Designing an antibody Fv against an XRE family transcriptional regulator

The surface covered by this antibody Fv spanned several helical stretches of an XRE family transcriptional regulator from the Terrabacteria group, together with a short loop linking two of them. It was a polar surface, rich in arginine. The structures and outcomes described here all came from a prediction model, and real binding may differ.

Target sequence: MNRFGEKLRMLRNQRGLTLRQLGGMLEVDHSYVARLEKGEKMPNVAMVLKISQIFDVSTDVLIKDELEVDDGAAKNY

Starting design: VH: QVQLQESGPGLVAPSQSLSITCTVSGFSLTSYGVNWVRQPPGKGLEWLGMIWGNGRTEYNSALKSRLSISKDNSKSQVFLKMNSLHTDDTARYYCARGNGDAFDYWGQGTTVTVSS VL: DIVLTQSPASLSASVGETVTITCRASGNIYKDLAWYQQKQGKSPQLLVYYADNLADGVPSRFSGSGSGTQYSLKINSLQPDDFGSYYCQHIDTPITFGGGTKLEIK

Binder residues are marked heavy or light and numbered sequentially along each chain, without an antibody numbering scheme. At the start, heavy D101 in CDR-H3 formed salt bridges with target R9 and R12 and a hydrogen bond with target N13, while heavy Y32 rested on target Q14. Light D32 and D92 both paired with target R20, and light Y30, Y49 and Y50 lay against target helices.

Round 1 tested heavy N99L/G100D, which was inferior to the starting design by the score. Heavy N99 had packed against target N13 and hydrogen-bonded to it through the backbone, while heavy G100 skimmed target R12 and the loop from G16 to T18. The variant could not be placed reliably on the target. An aspartate may have crowded the glycine's position, but the two changes could not be judged separately.

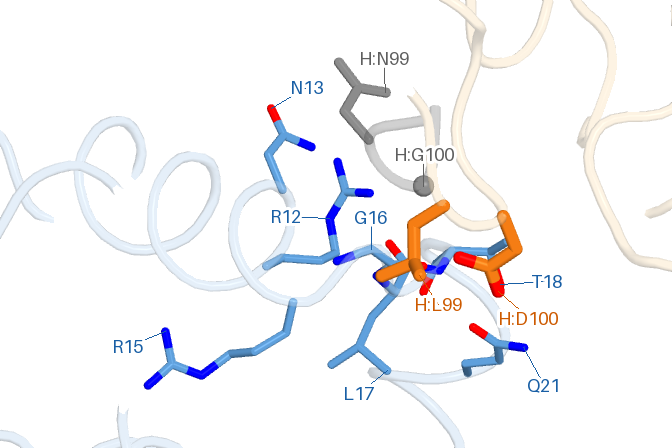
Heavy N99L/G100D overlaid on the earlier pose near target R12, N13 and G16 to T18, with old side chains gray, new ones orange and target residues blue. These views use one predicted model apiece and draw its polar contacts as dashes; a bond that most other predictions lack is treated as absent in the text.

In round 2, heavy G100N/light Y50M was predicted to impair binding. Light Y50, in CDR-L2, had covered target L19, H30 and A34 and hydrogen-bonded to that histidine. Methionine offers neither a flat ring nor a hydroxyl, and asparagine added bulk at the glycine. Either could explain why no dependable complex emerged.

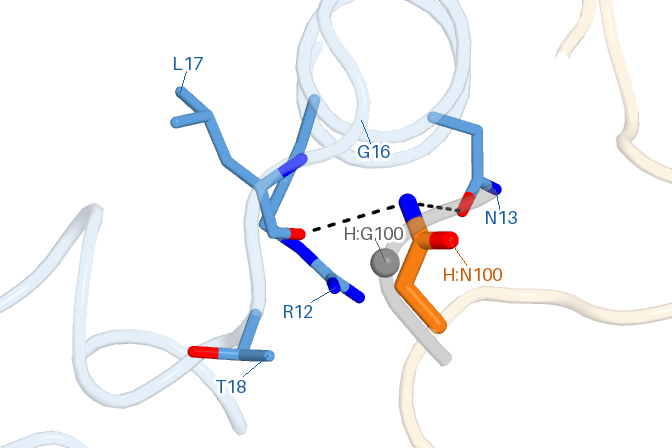
Heavy G100N with target R12, N13, G16, L17 and T18.

Round 3 made the single change heavy N99T, which outperformed the starting design in silico. Threonine still packed against target N13, but the backbone hydrogen bond to that residue now came from heavy G100. Elsewhere, light Y30 lost its backbone bond to target H30. The branched threonine may have settled CDR-H3 into a better shape, and this variant became the best design so far.

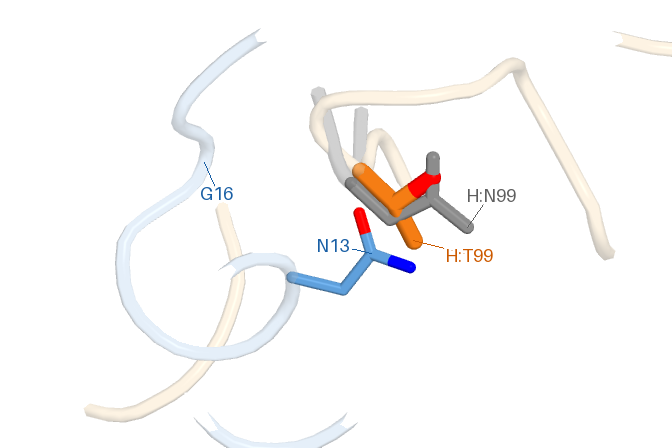
Heavy N99T beside target N13 and G16.

Round 4 introduced light Y30Q/D92K and was far inferior by the score. Light Y30, in CDR-L1, had packed against target R20 and H30, whereas light D92, in CDR-L3, by now only grazed target Q21. The model found no convincing placement for the variant. Losing the ring and bringing a positive lysine near target R20 were both plausible causes.

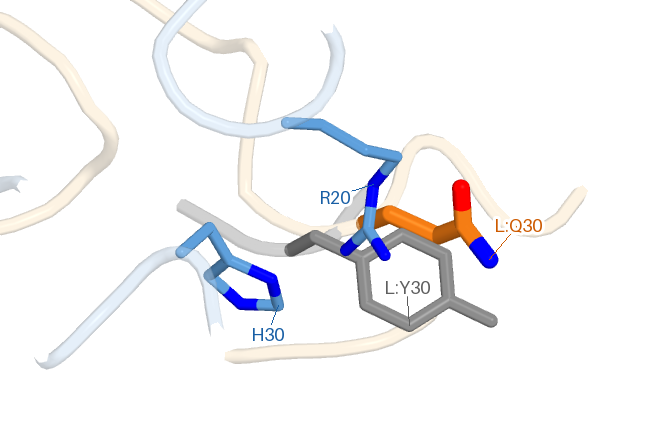
Light Y30Q beside target R20 and H30.

Heavy D101R/light Y30H, in round 5, was predicted to impair binding severely. The heavy-chain change put a positive charge where aspartate had bridged target R9 and R12, and the light-chain change shrank the ring lying on target R20 and H30. The binding geometry became uncertain. Charge repulsion was the likelier culprit, although neither change was tested alone.

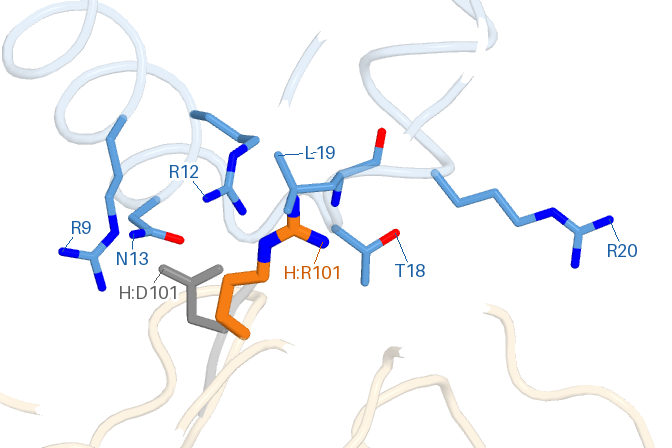
Heavy D101R overlaid on the earlier pose, with target R9, R12, N13 and T18 to R20.

Round 6 tried light D92Y alone, and it underperformed by a wide margin in silico. The aspartate had made only glancing contact with target Q21, yet with tyrosine there the Fv had no reliable position. So small a contact did not explain so large a loss.

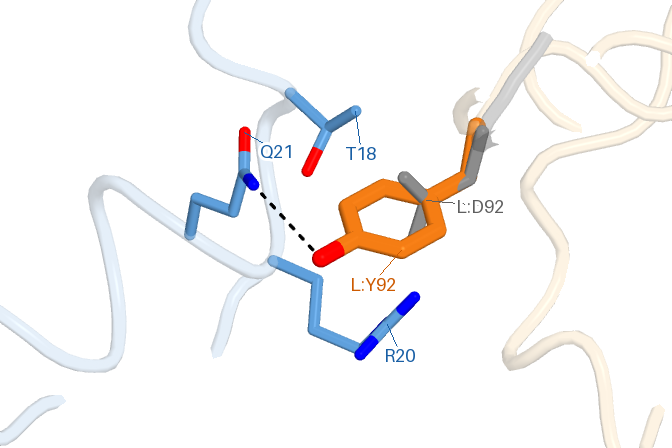
Light D92Y near target T18, R20 and Q21.

In round 7, light Y30D proved far inferior by the score. Tyrosine's packing against target R20 and H30 gave way to a complex too uncertain to interpret. An acid near an arginine might seem attractive, but this position apparently preferred a neutral packing surface to a charge that is costly to strip of water.

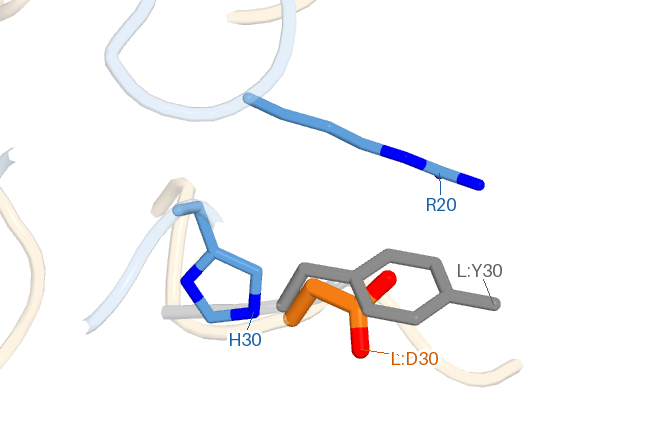
Light Y30D overlaid on the earlier pose, with target R20 and H30.

Round 8 paired heavy T30I with light Y49I, and a large loss of binding was predicted. Heavy T30, in CDR-H1, had only brushed target K75. Light Y49, a framework residue, had both packed against and hydrogen-bonded to target R9, and isoleucine has no hydroxyl or ring to offer an arginine. That loss seemed the more probable cause, but the variant gave no trustworthy structure to check.

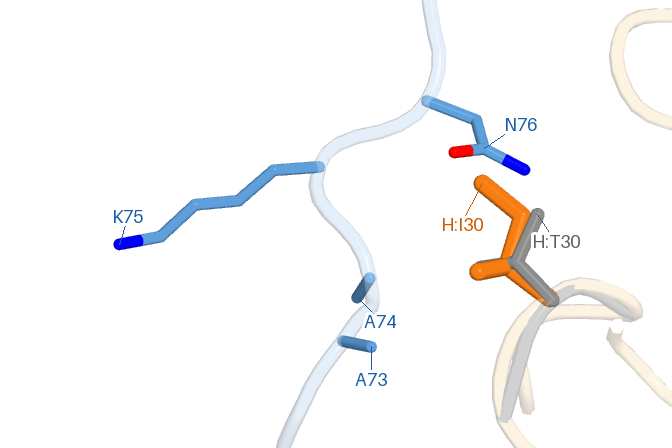
Heavy T30I overlaid on the earlier pose, with target A73 to N76.

Heavy G100L, the sole change in round 9, underperformed badly in silico. The glycine's backbone had hydrogen-bonded to target N13, and with leucine no credible binding arrangement remained. Glycine allows close approach and backbone angles that other residues resist, and either property could have been needed here.

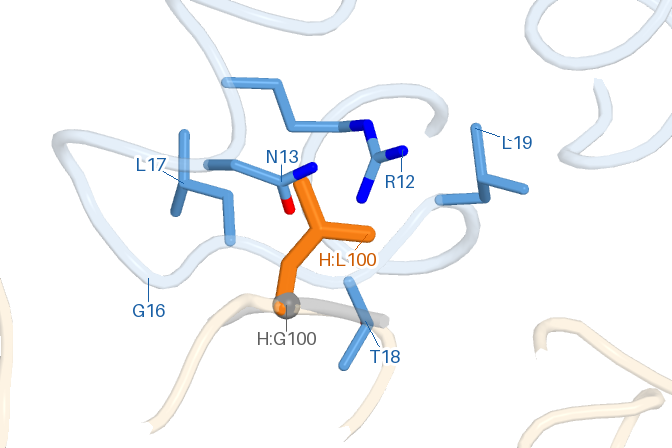
Heavy G100L overlaid on the earlier pose, with target R12, N13 and G16 to L19.

Round 10 tested heavy Y32W/G53N, which was predicted to improve binding. In CDR-H1, tyrosine had packed only on target Q14. The larger tryptophan spread across target M10, N13, Q14 and G72 and hydrogen-bonded to the backbone of target D71. In CDR-H2, heavy position 53 went from no lasting contact to a faint touch on target Q14 and R15. The contacts pointed to the tryptophan, though it was not tested alone, and both changes were carried forward.

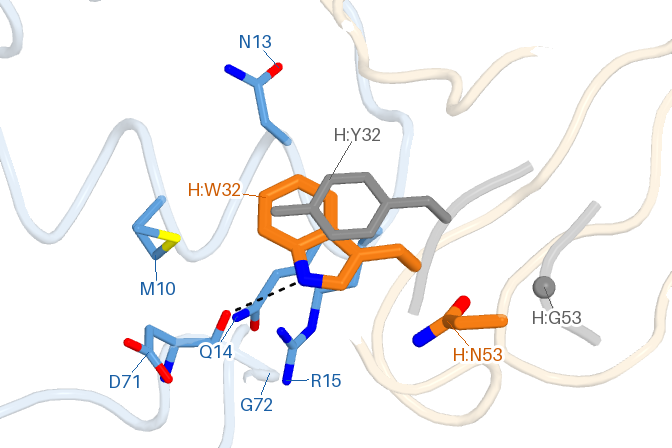
Heavy Y32W/G53N with target M10, N13, Q14, R15, D71 and G72.

In round 11, heavy G100K/light Y30E was far inferior by the score to the best design so far. Lysine replaced the glycine bonded to target N13, and glutamate replaced the ring against target R20 and H30. The model could not settle on a complex, in keeping with the earlier results for bulk at the first position and an acid at the second.

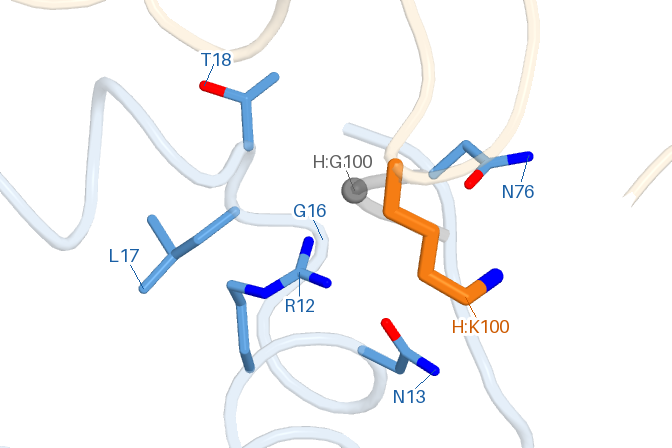
Heavy G100K near target R12, N13, G16 to T18 and N76.

Round 12 returned to CDR-L1 with light Y30T, which left predicted binding about the same. Threonine packed against target R20 and H30, as tyrosine had. A ring was therefore not essential in this design, and a small neutral side chain could serve. With no clear gain, tyrosine was retained.

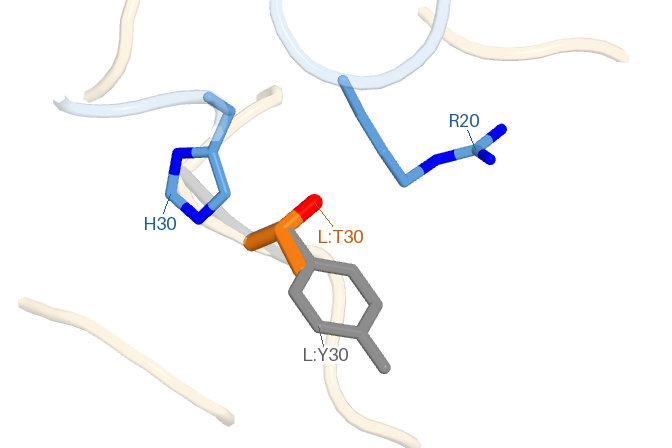
Light Y30T beside target R20 and H30.

Heavy S31R/light T93S, in round 13, underperformed in silico. Heavy S31 had packed against target G72. The arginine instead formed a salt bridge with target D70, and neighboring heavy W32 lost its own contact with target G72. Light position 93 had no steady contact in either form. The new ion pair may not have repaid the lost packing, although an indirect effect of the light-chain change could not be excluded.

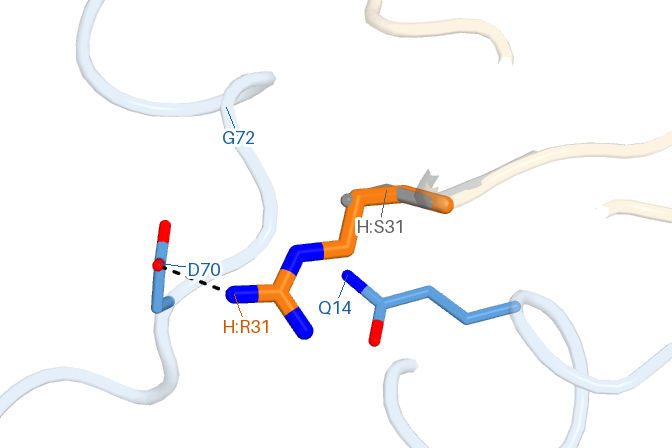
Heavy S31R with target Q14, D70 and G72.

Round 14 examined light D32N/Y49T and was inferior by the score. Light D32, in CDR-L1, at this stage packed against target T18, and asparagine did likewise. Threonine at light position 49, however, lost both the hydrogen bond and the packing with target R9. That was the visible cost, but removing a negative charge near so basic a surface may also have mattered.

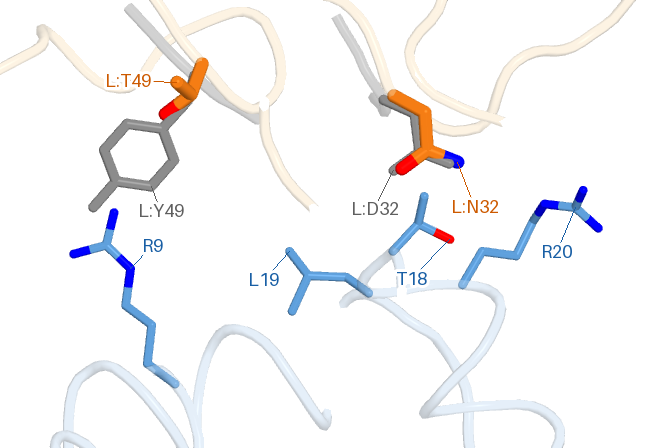
Light D32N/Y49T with target R9, T18, L19 and R20.

In round 15, heavy W52Y/light T93P was superior by the score. Tryptophan in CDR-H2 had only skimmed target R15 and G16, whereas the smaller tyrosine packed against target G16, where the lack of a side chain lets a ring lie close. Light position 93 still made no steady contact, though proline may have stiffened CDR-L3. The credit could not be divided, and both changes entered the best design so far.

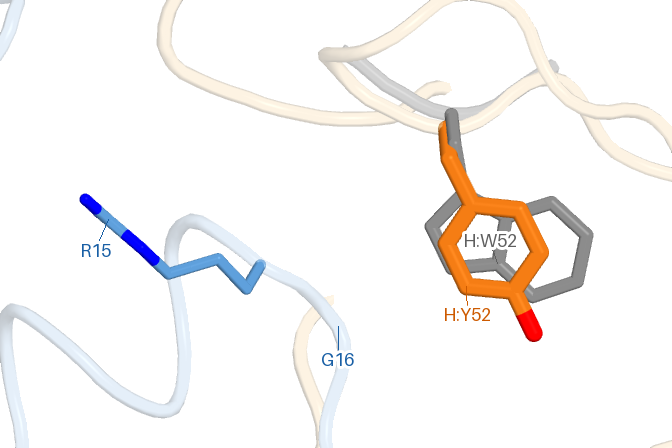
Heavy W52Y beside target R15 and G16.

Round 16 repeated light D92Y, and this time it was predicted to improve binding. In the current design, the aspartate had packed on target T18, formed a salt bridge with target R20 and hydrogen-bonded to target Q21. Tyrosine packed against all three. Target R20 gained a salt bridge with light D32 and hydrogen bonds with light H90 and the backbone of light I29. Light D32 left target T18, and light Y49 lost its hydrogen bond to target R9. The change was kept.

The contrast with round 6 suggested that the tyrosine depended on its surroundings. The adjacent light P93 may have shaped the loop to receive it, but three heavy-chain changes had also arrived in between.

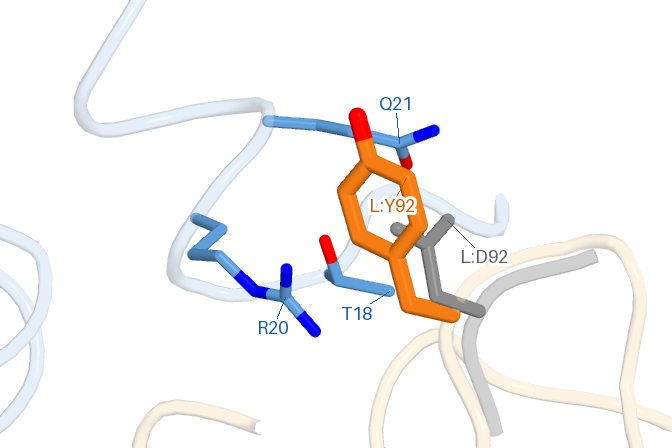
Light D92Y with target T18, R20 and Q21.

Round 17 tested light Y30R/D32Y, which underperformed severely in silico. Light Y30 had packed against target R20 and H30 and had regained its backbone bond to the histidine, while light D32 had paired with target R20. The variant removed that arginine's acidic partner and set another positive charge beside it, which probably explained why no reliable complex was found.

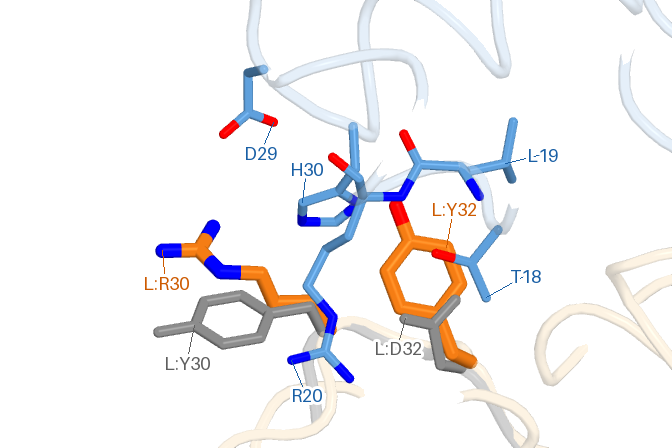
Light Y30R/D32Y overlaid on the earlier pose, with target T18 to R20, D29 and H30.

The best design overall was that of round 16, carrying heavy Y32W/W52Y/G53N/N99T and light D92Y/T93P. It was far superior to the starting design by the score, and its interface was modelled with confidence.

Final design: VH: QVQLQESGPGLVAPSQSLSITCTVSGFSLTSWGVNWVRQPPGKGLEWLGMIYNNGRTEYNSALKSRLSISKDNSKSQVFLKMNSLHTDDTARYYCARGTGDAFDYWGQGTTVTVSS VL: DIVLTQSPASLSASVGETVTITCRASGNIYKDLAWYQQKQGKSPQLLVYYADNLADGVPSRFSGSGSGTQYSLKINSLQPDDFGSYYCQHIYPPITFGGGTKLEIK

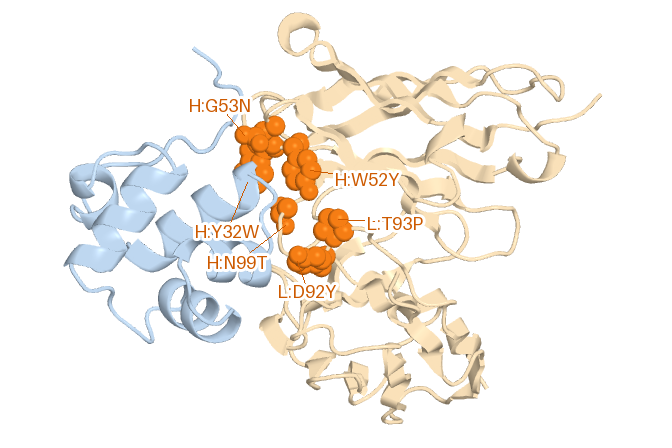
The whole final complex, with the target pale blue, the binder pale orange and side chains that differ from the start as orange spheres.

The predictions favored a binder that met this target's arginines with well-placed acids and surrounded those pairs with aromatic packing. Heavy D101 served target R9 and R12, with light Y49 lying against the former. Light D32 served target R20, helped by light H90 and, in the later background, by tyrosine at light position 92. Target N13 was best met by threonine at heavy position 99 and the backbone of heavy G100. Rings also suited heavy position 32 over target M10 and Q14, heavy position 52 over target G16, and light position 50 over target L19 and A34, although these preferences came from paired changes. Light position 30 accepted neutral tyrosine or threonine.

The predictions argued against any side chain at heavy position 100, charge at light position 30, and positive residues facing the target's arginines. Variants that gave up the tyrosine at light position 49 or 50, or traded the small heavy S31 for a long arginine, also fared worse. A change rejected in one design could still be worth retesting once its neighbors had changed.